Swapping side chains on a minibinder for an NlpC/P60 protein

The target is an NlpC/P60 family protein from Bacteroidota.

Target sequence: MKFVIFSLKYLFWVTLFLQCGLTSCSRQAFGSHTYSNVNSSREKSQLDNFLAGGVEKSLRTSHTNANAVISSARQYLGVPHCMGGKTSRCMDCSGLLVAVFAAHNIQLPHNSQEQARYGKIIPNMNELKRGDLVFFIRSYRTSNFITHSGIYLGNGEFIHASSSNGVVITPISNPWWNEKFIYGTRIF

Starting minibinder: MSISERIERLIREIRAAPPEELDRLREEQRRLTQEHANRYGENGSPPKRLVQRLNAAINRAYERRLAQ

Backbone model:
Amino acid sequence: MKFVIFSLKYLFWVTLFLQCGLTSCSRQAFGSHTYSNVNSSREKSQLDNFLAGGVEKSLRTSHTNANAVISSARQYLGVPHCMGGKTSRCMDCSGLLVAVFAAHNIQLPHNSQEQARYGKIIPNMNELKRGDLVFFIRSYRTSNFITHSGIYLGNGEFIHASSSNGVVITPISNPWWNEKFIYGTRIF
Amino acid sequence: MSISERIERLIREIRAAPPEELDRLREEQRRLTQEHANRYGENGSPPKRLVQRLNAAINRAYERRLAQ
């Protein structure tokens, strides 16, 4: 009896996924958010696959705050870029977030795409608040959809580890980054 | 003086610096790296190898200090 009931629940989900292979599925897969920098059907498919992997995961931040996290992040200004780095010696974009949040007893994965799964999605750049995480696509060639991450400072700027310059502060309105912004996440 | 010439000068200063000067030079490296980013951005910049040489110089200087 219970096993048959679970089988019917799984059959419902399988039927829903099969219908998602048609036109109606594309409407359901987008939900309520519009992502302005997704410019091709390939990128649309990459976005759908990424979202299906899970988003808006909770992150426990009640023991700290945006100002404290940003103060920690600013201590890394000028740290050189290196792939796979997450220390004051050198770091990559996701490594900056790992190092900063580790100082606040918060673990994040050392991968920008997995970091983007945490927090409430803020799709509009105009709605970003101090302490939001910010995520970008197409900053380099990779199989990942999300390619870069940083922390929004609340003044039209974000801190990030740039492959060209190391840890720097950059305007979110910078044309290179503006057209690559996909969404931020609110974690405070 | 150009940003490139200032970077090359700072590299030479870092390589020659005694350990007690490194924190001051690190602050200069931070400012100059931010100035370089502001002027040249991520794409179309002068070769990023100049900034990478600066970053390598400061890292090597701190390694020398740590080993003492």

Every structure and every effect on binding described here is computed, not measured.

Problem: In the starting binder, our first parent, Arg30 on helix 2 rests against the target's Leu77 and Gly78, while Asn38 grazes target Ile169. What does R30L/N38G do?

Solution: It gives a predicted loss, so the parent stays. The design has no reliable placement on the target, which leaves its new contacts unknown. Leucine may lack arginine's reach, or glycine may loosen the helix.

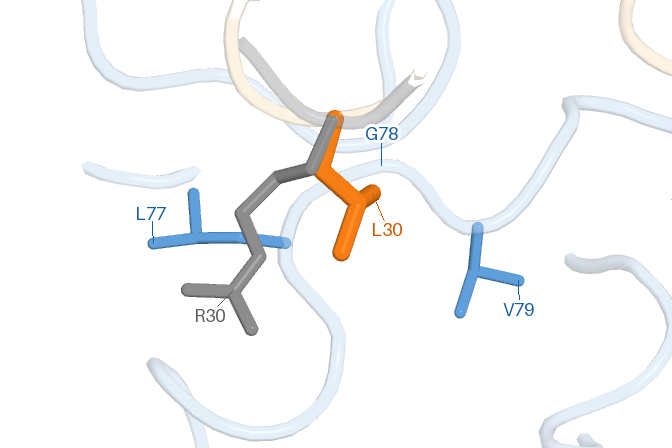
R30L beside target Leu77, Gly78 and Val79, with the old side chain gray, the new one orange and target residues blue. Each close-up shows one of several predicted models, with close polar atoms joined by dashes; the text goes by what most predictions agree on, which may be fewer bonds.

Problem: The binder's Ala37, on helix 2, sits against target Asn165 and Val168, and its Lys48, on helix 3, meets target Ser164. How does A37I/K48M fare?

Solution: The result is a predicted loss, with the binder's position uncertain. Branched isoleucine may be too bulky where alanine fits, though removing the lysine's charge could also matter.

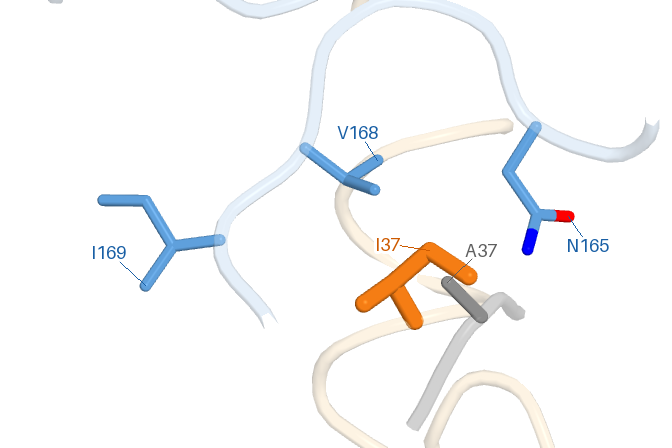
A37I with target Asn165, Val168 and Ile169.

Problem: Binder Arg30 lies on the target's Leu77 and Gly78, Ala37 on its Asn165 and Val168, and Val51 of helix 3 on its Asn165. What comes of R30D/A37D/V51M?

Solution: A predicted loss follows, and no dependable complex emerges. Aspartate is a poor helix former and is costly to bury, so either acidic swap could be responsible, as could the longer methionine.

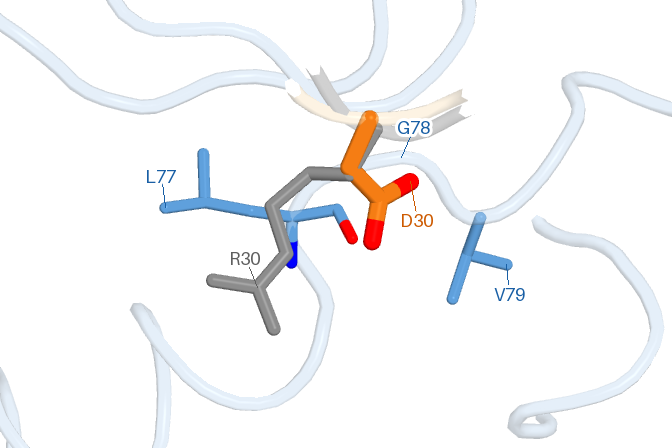
R30D near target Leu77, Gly78 and Val79.

Problem: In the binder's loop between helices 2 and 3, Asn43 leans on target Trp176, and Ser45 has no steady partner. What happens with N43Q/S45P?

Solution: This design brings a predicted gain and becomes the parent. Gln43 still meets Trp176, and binder Glu42 adds a hydrogen bond to target Trp177, while binder Thr33 eases away from target Asn165. Proline may stiffen the loop in a useful shape, or glutamine's extra length may let it settle better.

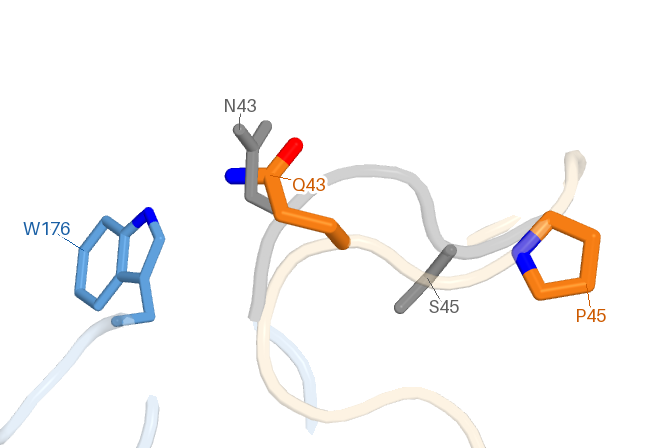
N43Q/S45P with target Trp176.

Problem: Binder Thr33 now only brushes the target's Gly78, Asn165 and Val168, while Asn55 on helix 3 rests on target Pro80. Where does T33S/N55L lead?

Solution: It leads to a large predicted loss, without a trustworthy placement, and the parent is kept. Leucine might seem a natural partner for a proline ring, but it gives up an amide that can form hydrogen bonds. Serine also removes a methyl group that may help fill the interface.

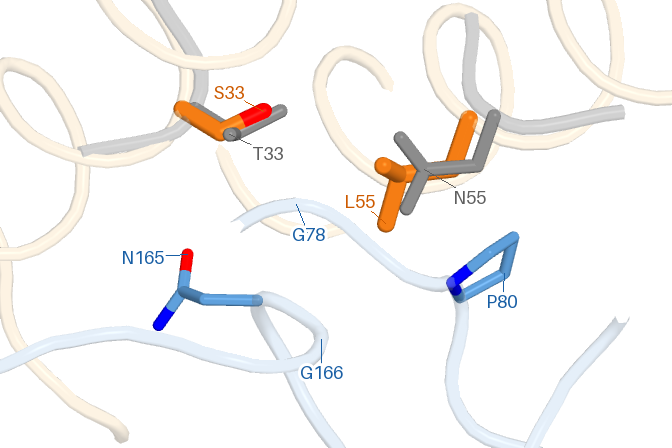
T33S/N55L among target Gly78, Pro80, Asn165 and Gly166.

Problem: On binder helix 2, Gln34 lies against target Ile169 and hydrogen-bonds to its backbone, and Asn38 skims the same residue. What is the effect of Q34I/N38Y?

Solution: The predicted loss is large, and the complex is too uncertain to read. Isoleucine's side chain cannot hydrogen-bond to the target strand, which is a likely cost. Tyrosine may add crowding a turn away.

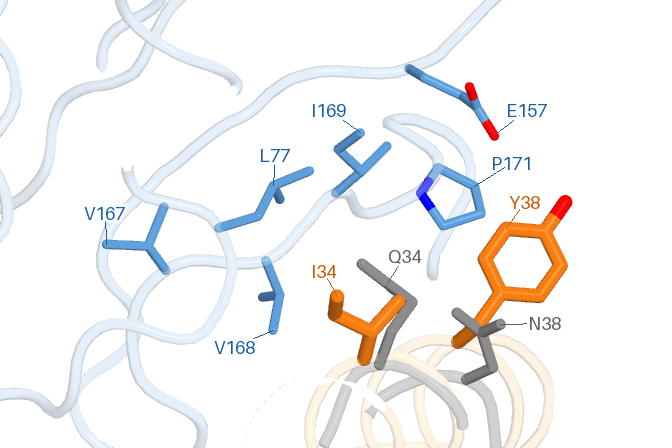
Q34I/N38Y with target residues including Val167, Val168, Ile169 and Pro171.

Problem: The binder touches target Leu77 through Arg30 and target Trp176 through Gln43. How does R30K/Q43H compare with the parent?

Solution: It comes out as a predicted loss, with no clear docking position. Lysine keeps the positive charge, so either arginine's broad, flat tip matters or histidine suits the loop less well than glutamine.

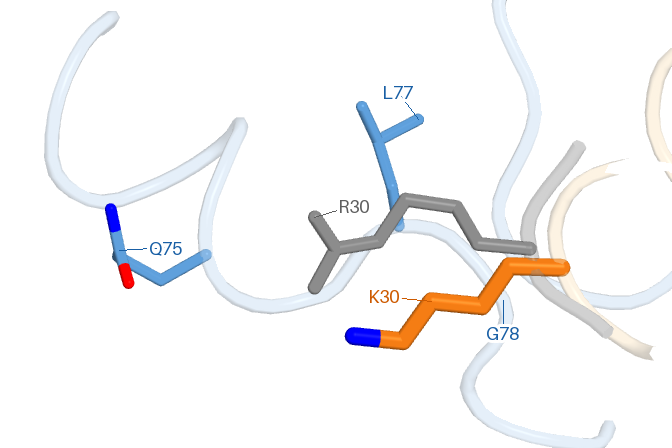
R30K beside target Gln75, Leu77 and Gly78.

Problem: Along binder helix 3, Lys48 lightly touches target Ser164, Asn55 meets target Pro80, and Glu63 forms a salt bridge with target Arg89. What does K48Q/N55H/E63L do?

Solution: A large predicted loss results, and the binder cannot be placed reliably. Leucine cannot keep the salt bridge, and histidine puts a ring where a small amide sat. Any of the three swaps may contribute.

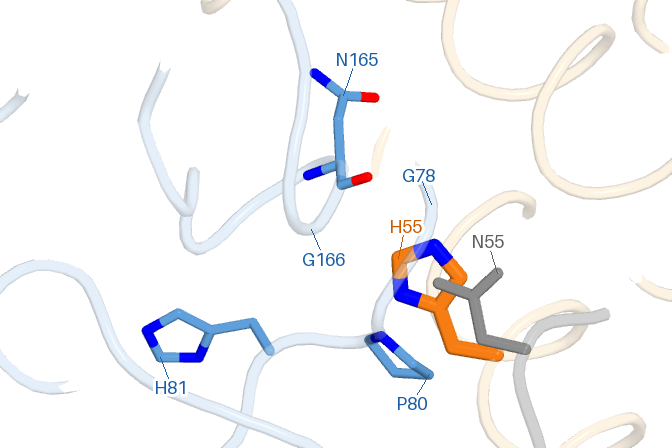
N55H with target Gly78, Pro80, His81, Asn165 and Gly166.

Problem: Binder Ala37 nestles against target Asn165 and Val168, and binder Glu63 pairs with target Arg89. What about A37L/E63N?

Solution: This design shows a large predicted loss and no settled arrangement. Leucine, like isoleucine earlier, may hold helix 2 off the target strand, while neutral asparagine gives up the charge pair.

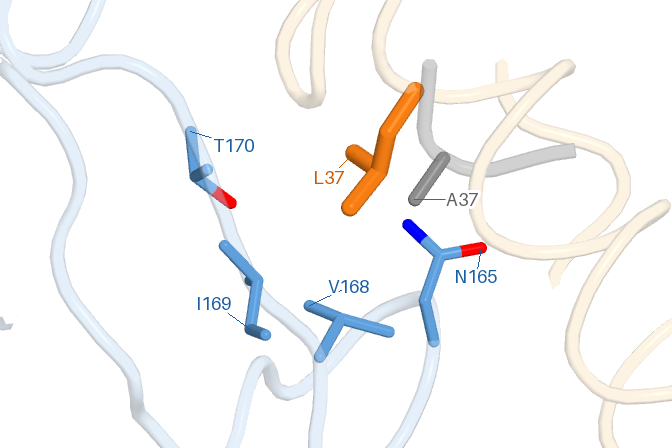
A37L against target Asn165, Val168, Ile169 and Thr170.

Problem: Arg26 on binder helix 2 hydrogen-bonds to the backbone of target Leu77 and lies against Gly78 beside it. Binder Ala37 faces target Asn165 and Val168. How does R26Q/A37D turn out?

Solution: It produces a large predicted loss, leaving no contacts that can be trusted. Glutamine may fall short of the target backbone, and aspartate would press a charge against the nonpolar Val168. Each replacement of Ala37 has accompanied a loss, though always alongside other swaps.

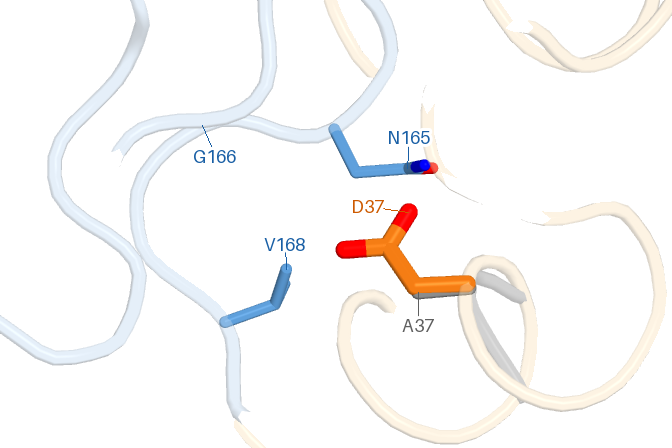
A37D near target Asn165, Gly166 and Val168.

Problem: Binder Asn55 sits on target Pro80, and binder Glu63 makes its salt bridge to target Arg89. What does N55H/E63L do when the binder keeps Lys48?

Solution: The answer is a predicted loss. His55 still rests on Pro80, and Leu63 lies against Arg89, contact that probably does not repay the missing salt bridge. The same pair fared worse with K48Q added, which suggests that Lys48 helps in that setting despite its light touch on the target.

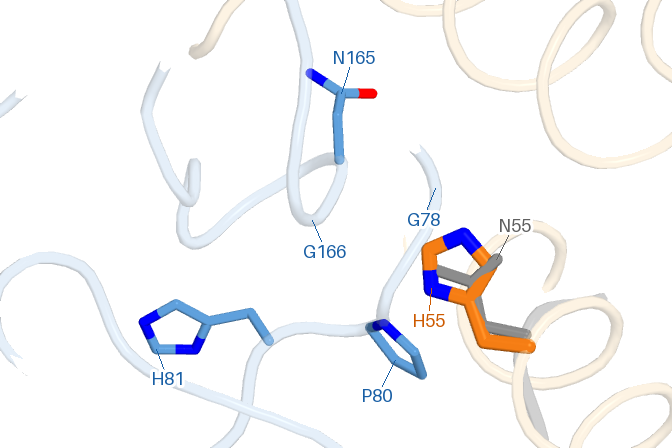
N55H amid target Gly78, Pro80, His81, Asn165 and Gly166.

Problem: Gln43 in the binder's loop contacts target Trp176, while Glu63 on helix 3 offsets the charge of target Arg89. What follows from Q43P/E63L?

Solution: There is a large predicted loss, with the binding geometry unresolved. Besides the cost of the salt bridge, proline restricts the backbone right beside binder Glu42 and may pull that residue from its hydrogen bonds.

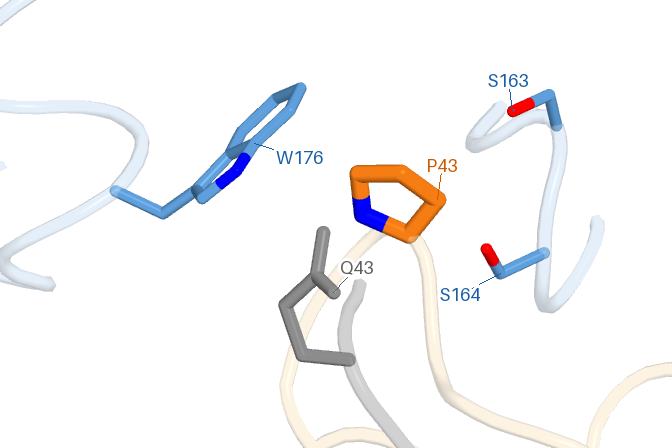
Q43P with target Ser163, Ser164 and Trp176.

Problem: On binder helix 3, Val51 touches target Asn165, while Asn59 meets target Pro80 and hydrogen-bonds to the backbone of target Arg89. How does V51L/N59Q fare?

Solution: The predicted gain is large, and this design is the new parent. Leu51 stays on Asn165, and Gln59 moves to target Ser88. Elsewhere, binder Arg26 gains a hydrogen bond to the backbone of target Gln75, and binder Thr33 and Gln52 settle against target Gly78 and Pro80, respectively. The longer side chains may reseat both helices, though neither swap can take the credit alone.

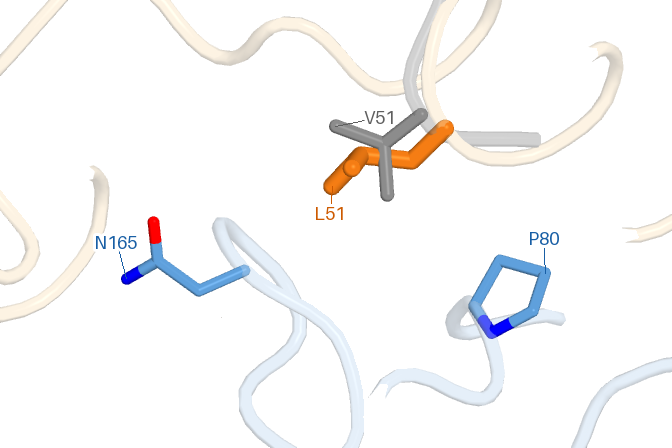
V51L beside target Pro80 and Asn165.

Problem: Binder Arg30 leans on target Leu77, and Pro47 in the binder's loop just reaches target Ser164. What happens with R30D/P47T?

Solution: The design suffers a large predicted loss and has no convincing placement, so the parent stands. Aspartate probably cannot cover Leu77 as arginine's long side chain does, and losing proline may slacken the loop.

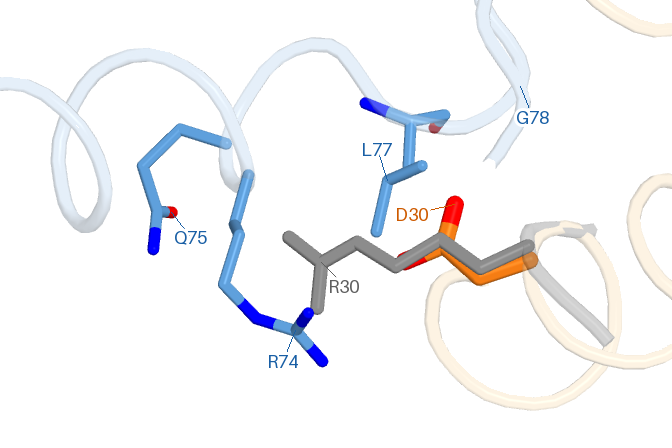
R30D with target Arg74, Gln75, Leu77 and Gly78.

Problem: Ile14 and Ala16 on binder helix 1 make no lasting contact with the target, and binder Leu51 lies on target Asn165. What does I14V/A16T/L51V do?

Solution: It yields a predicted gain and takes over as parent. The restored Val51 now meets target Pro80, and binder Pro45 meets target Ser164. Binder His36 loses its hydrogen bond to target Asn165, and binder Gln43 leaves target Trp176. These trades do not clearly explain the gain, and the helix 1 swaps could act indirectly. Leucine at 51 does appear dispensable, hinting that Gln59 mattered more in the earlier pair.

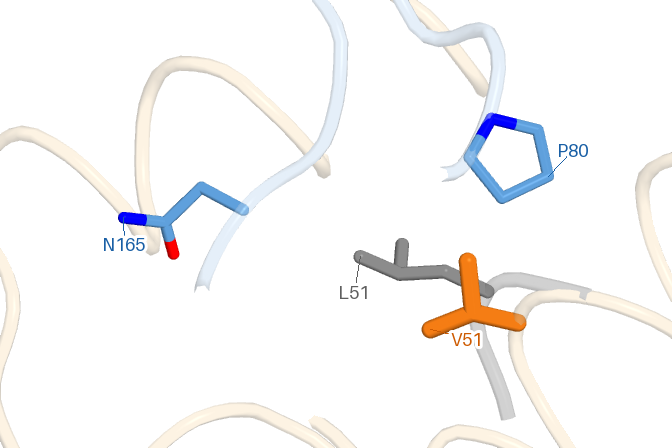
L51V beside target Pro80 and Asn165.

Problem: His36 on binder helix 2 grazes target Asn165. Binder Asn55 rests on the target's Pro80 and now hydrogen-bonds to its backbone at Ser88 and Arg89. What comes of H36F/N55F?

Solution: A large predicted loss leaves the parent in place. Phe36 hardly reaches Asn165, while Phe55 lies against target Val79, Pro80 and Arg89 without the backbone hydrogen bonds. Binder Val51 also loses Pro80, and binder Gln59 loses a hydrogen bond to Ser88. The ring at 55 probably displaces a close polar fit that its added surface cannot replace.

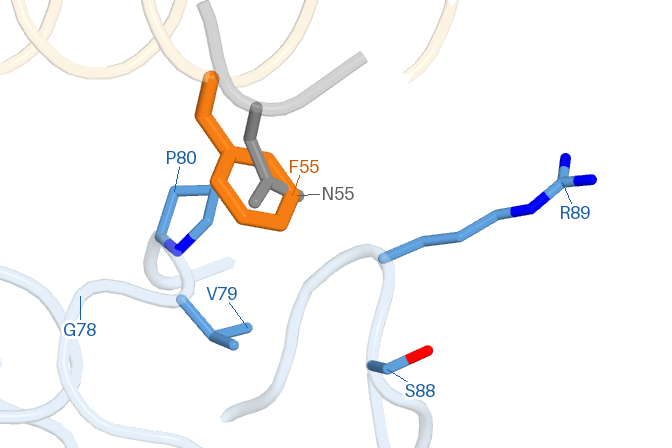
N55F among target Gly78, Val79, Pro80, Ser88 and Arg89.

The best design overall carries I14V/A16T/N43Q/S45P/N59Q. It represents a large predicted gain over the start, and its interface is modelled with confidence.

Final sequence: MSISERIERLIREVRTAPPEELDRLREEQRRLTQEHANRYGEQGPPPKRLVQRLNAAIQRAYERRLAQ

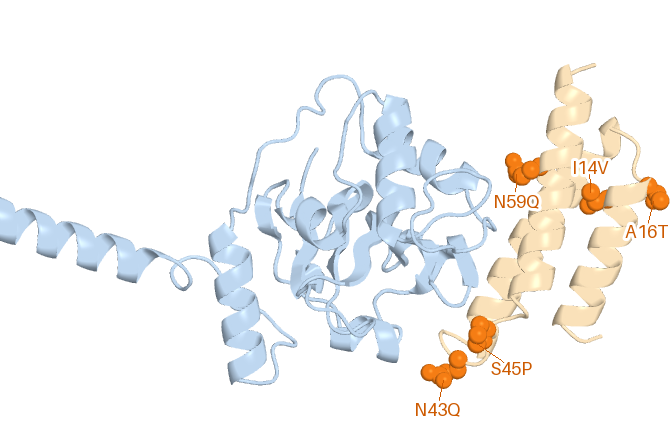
The final complex, with the target pale blue, the binder pale orange and side chains that differ from the start as orange spheres.

The predictions favor a binder that offers polar side chains to this target's exposed backbone. On helix 2, that means a long Arg26 reaching target Gln75 and Leu77, and the amides of Gln29 and Gln34 bonding to target Gly78 and Ile169. Binder Arg30 covers target Leu77, Thr33 meets target Gly78, and a small Ala37 fits against target Asn165 and Val168.

In the binder's loop, the favored arrangement has the Gly41 backbone bonding to target Asn165, Pro45 touching target Ser164, and Glu42 bonding to target Ser162, Ser164 and Trp177. On helix 3, Val51, Gln52 and Asn55 gather around target Pro80, while the amides at 55 and 59 bond to the target loop that holds Ser88 and Arg89.

Because the swaps came in groups, the cautions are inferences. The predictions argue against bulk or charge at binder position 37, shorter side chains at 30, proline at 43, and trading the amides at 34 or 55 for greasy groups or rings. They also favor keeping Lys48 and Glu63, although neither holds a steady contact in the final complex.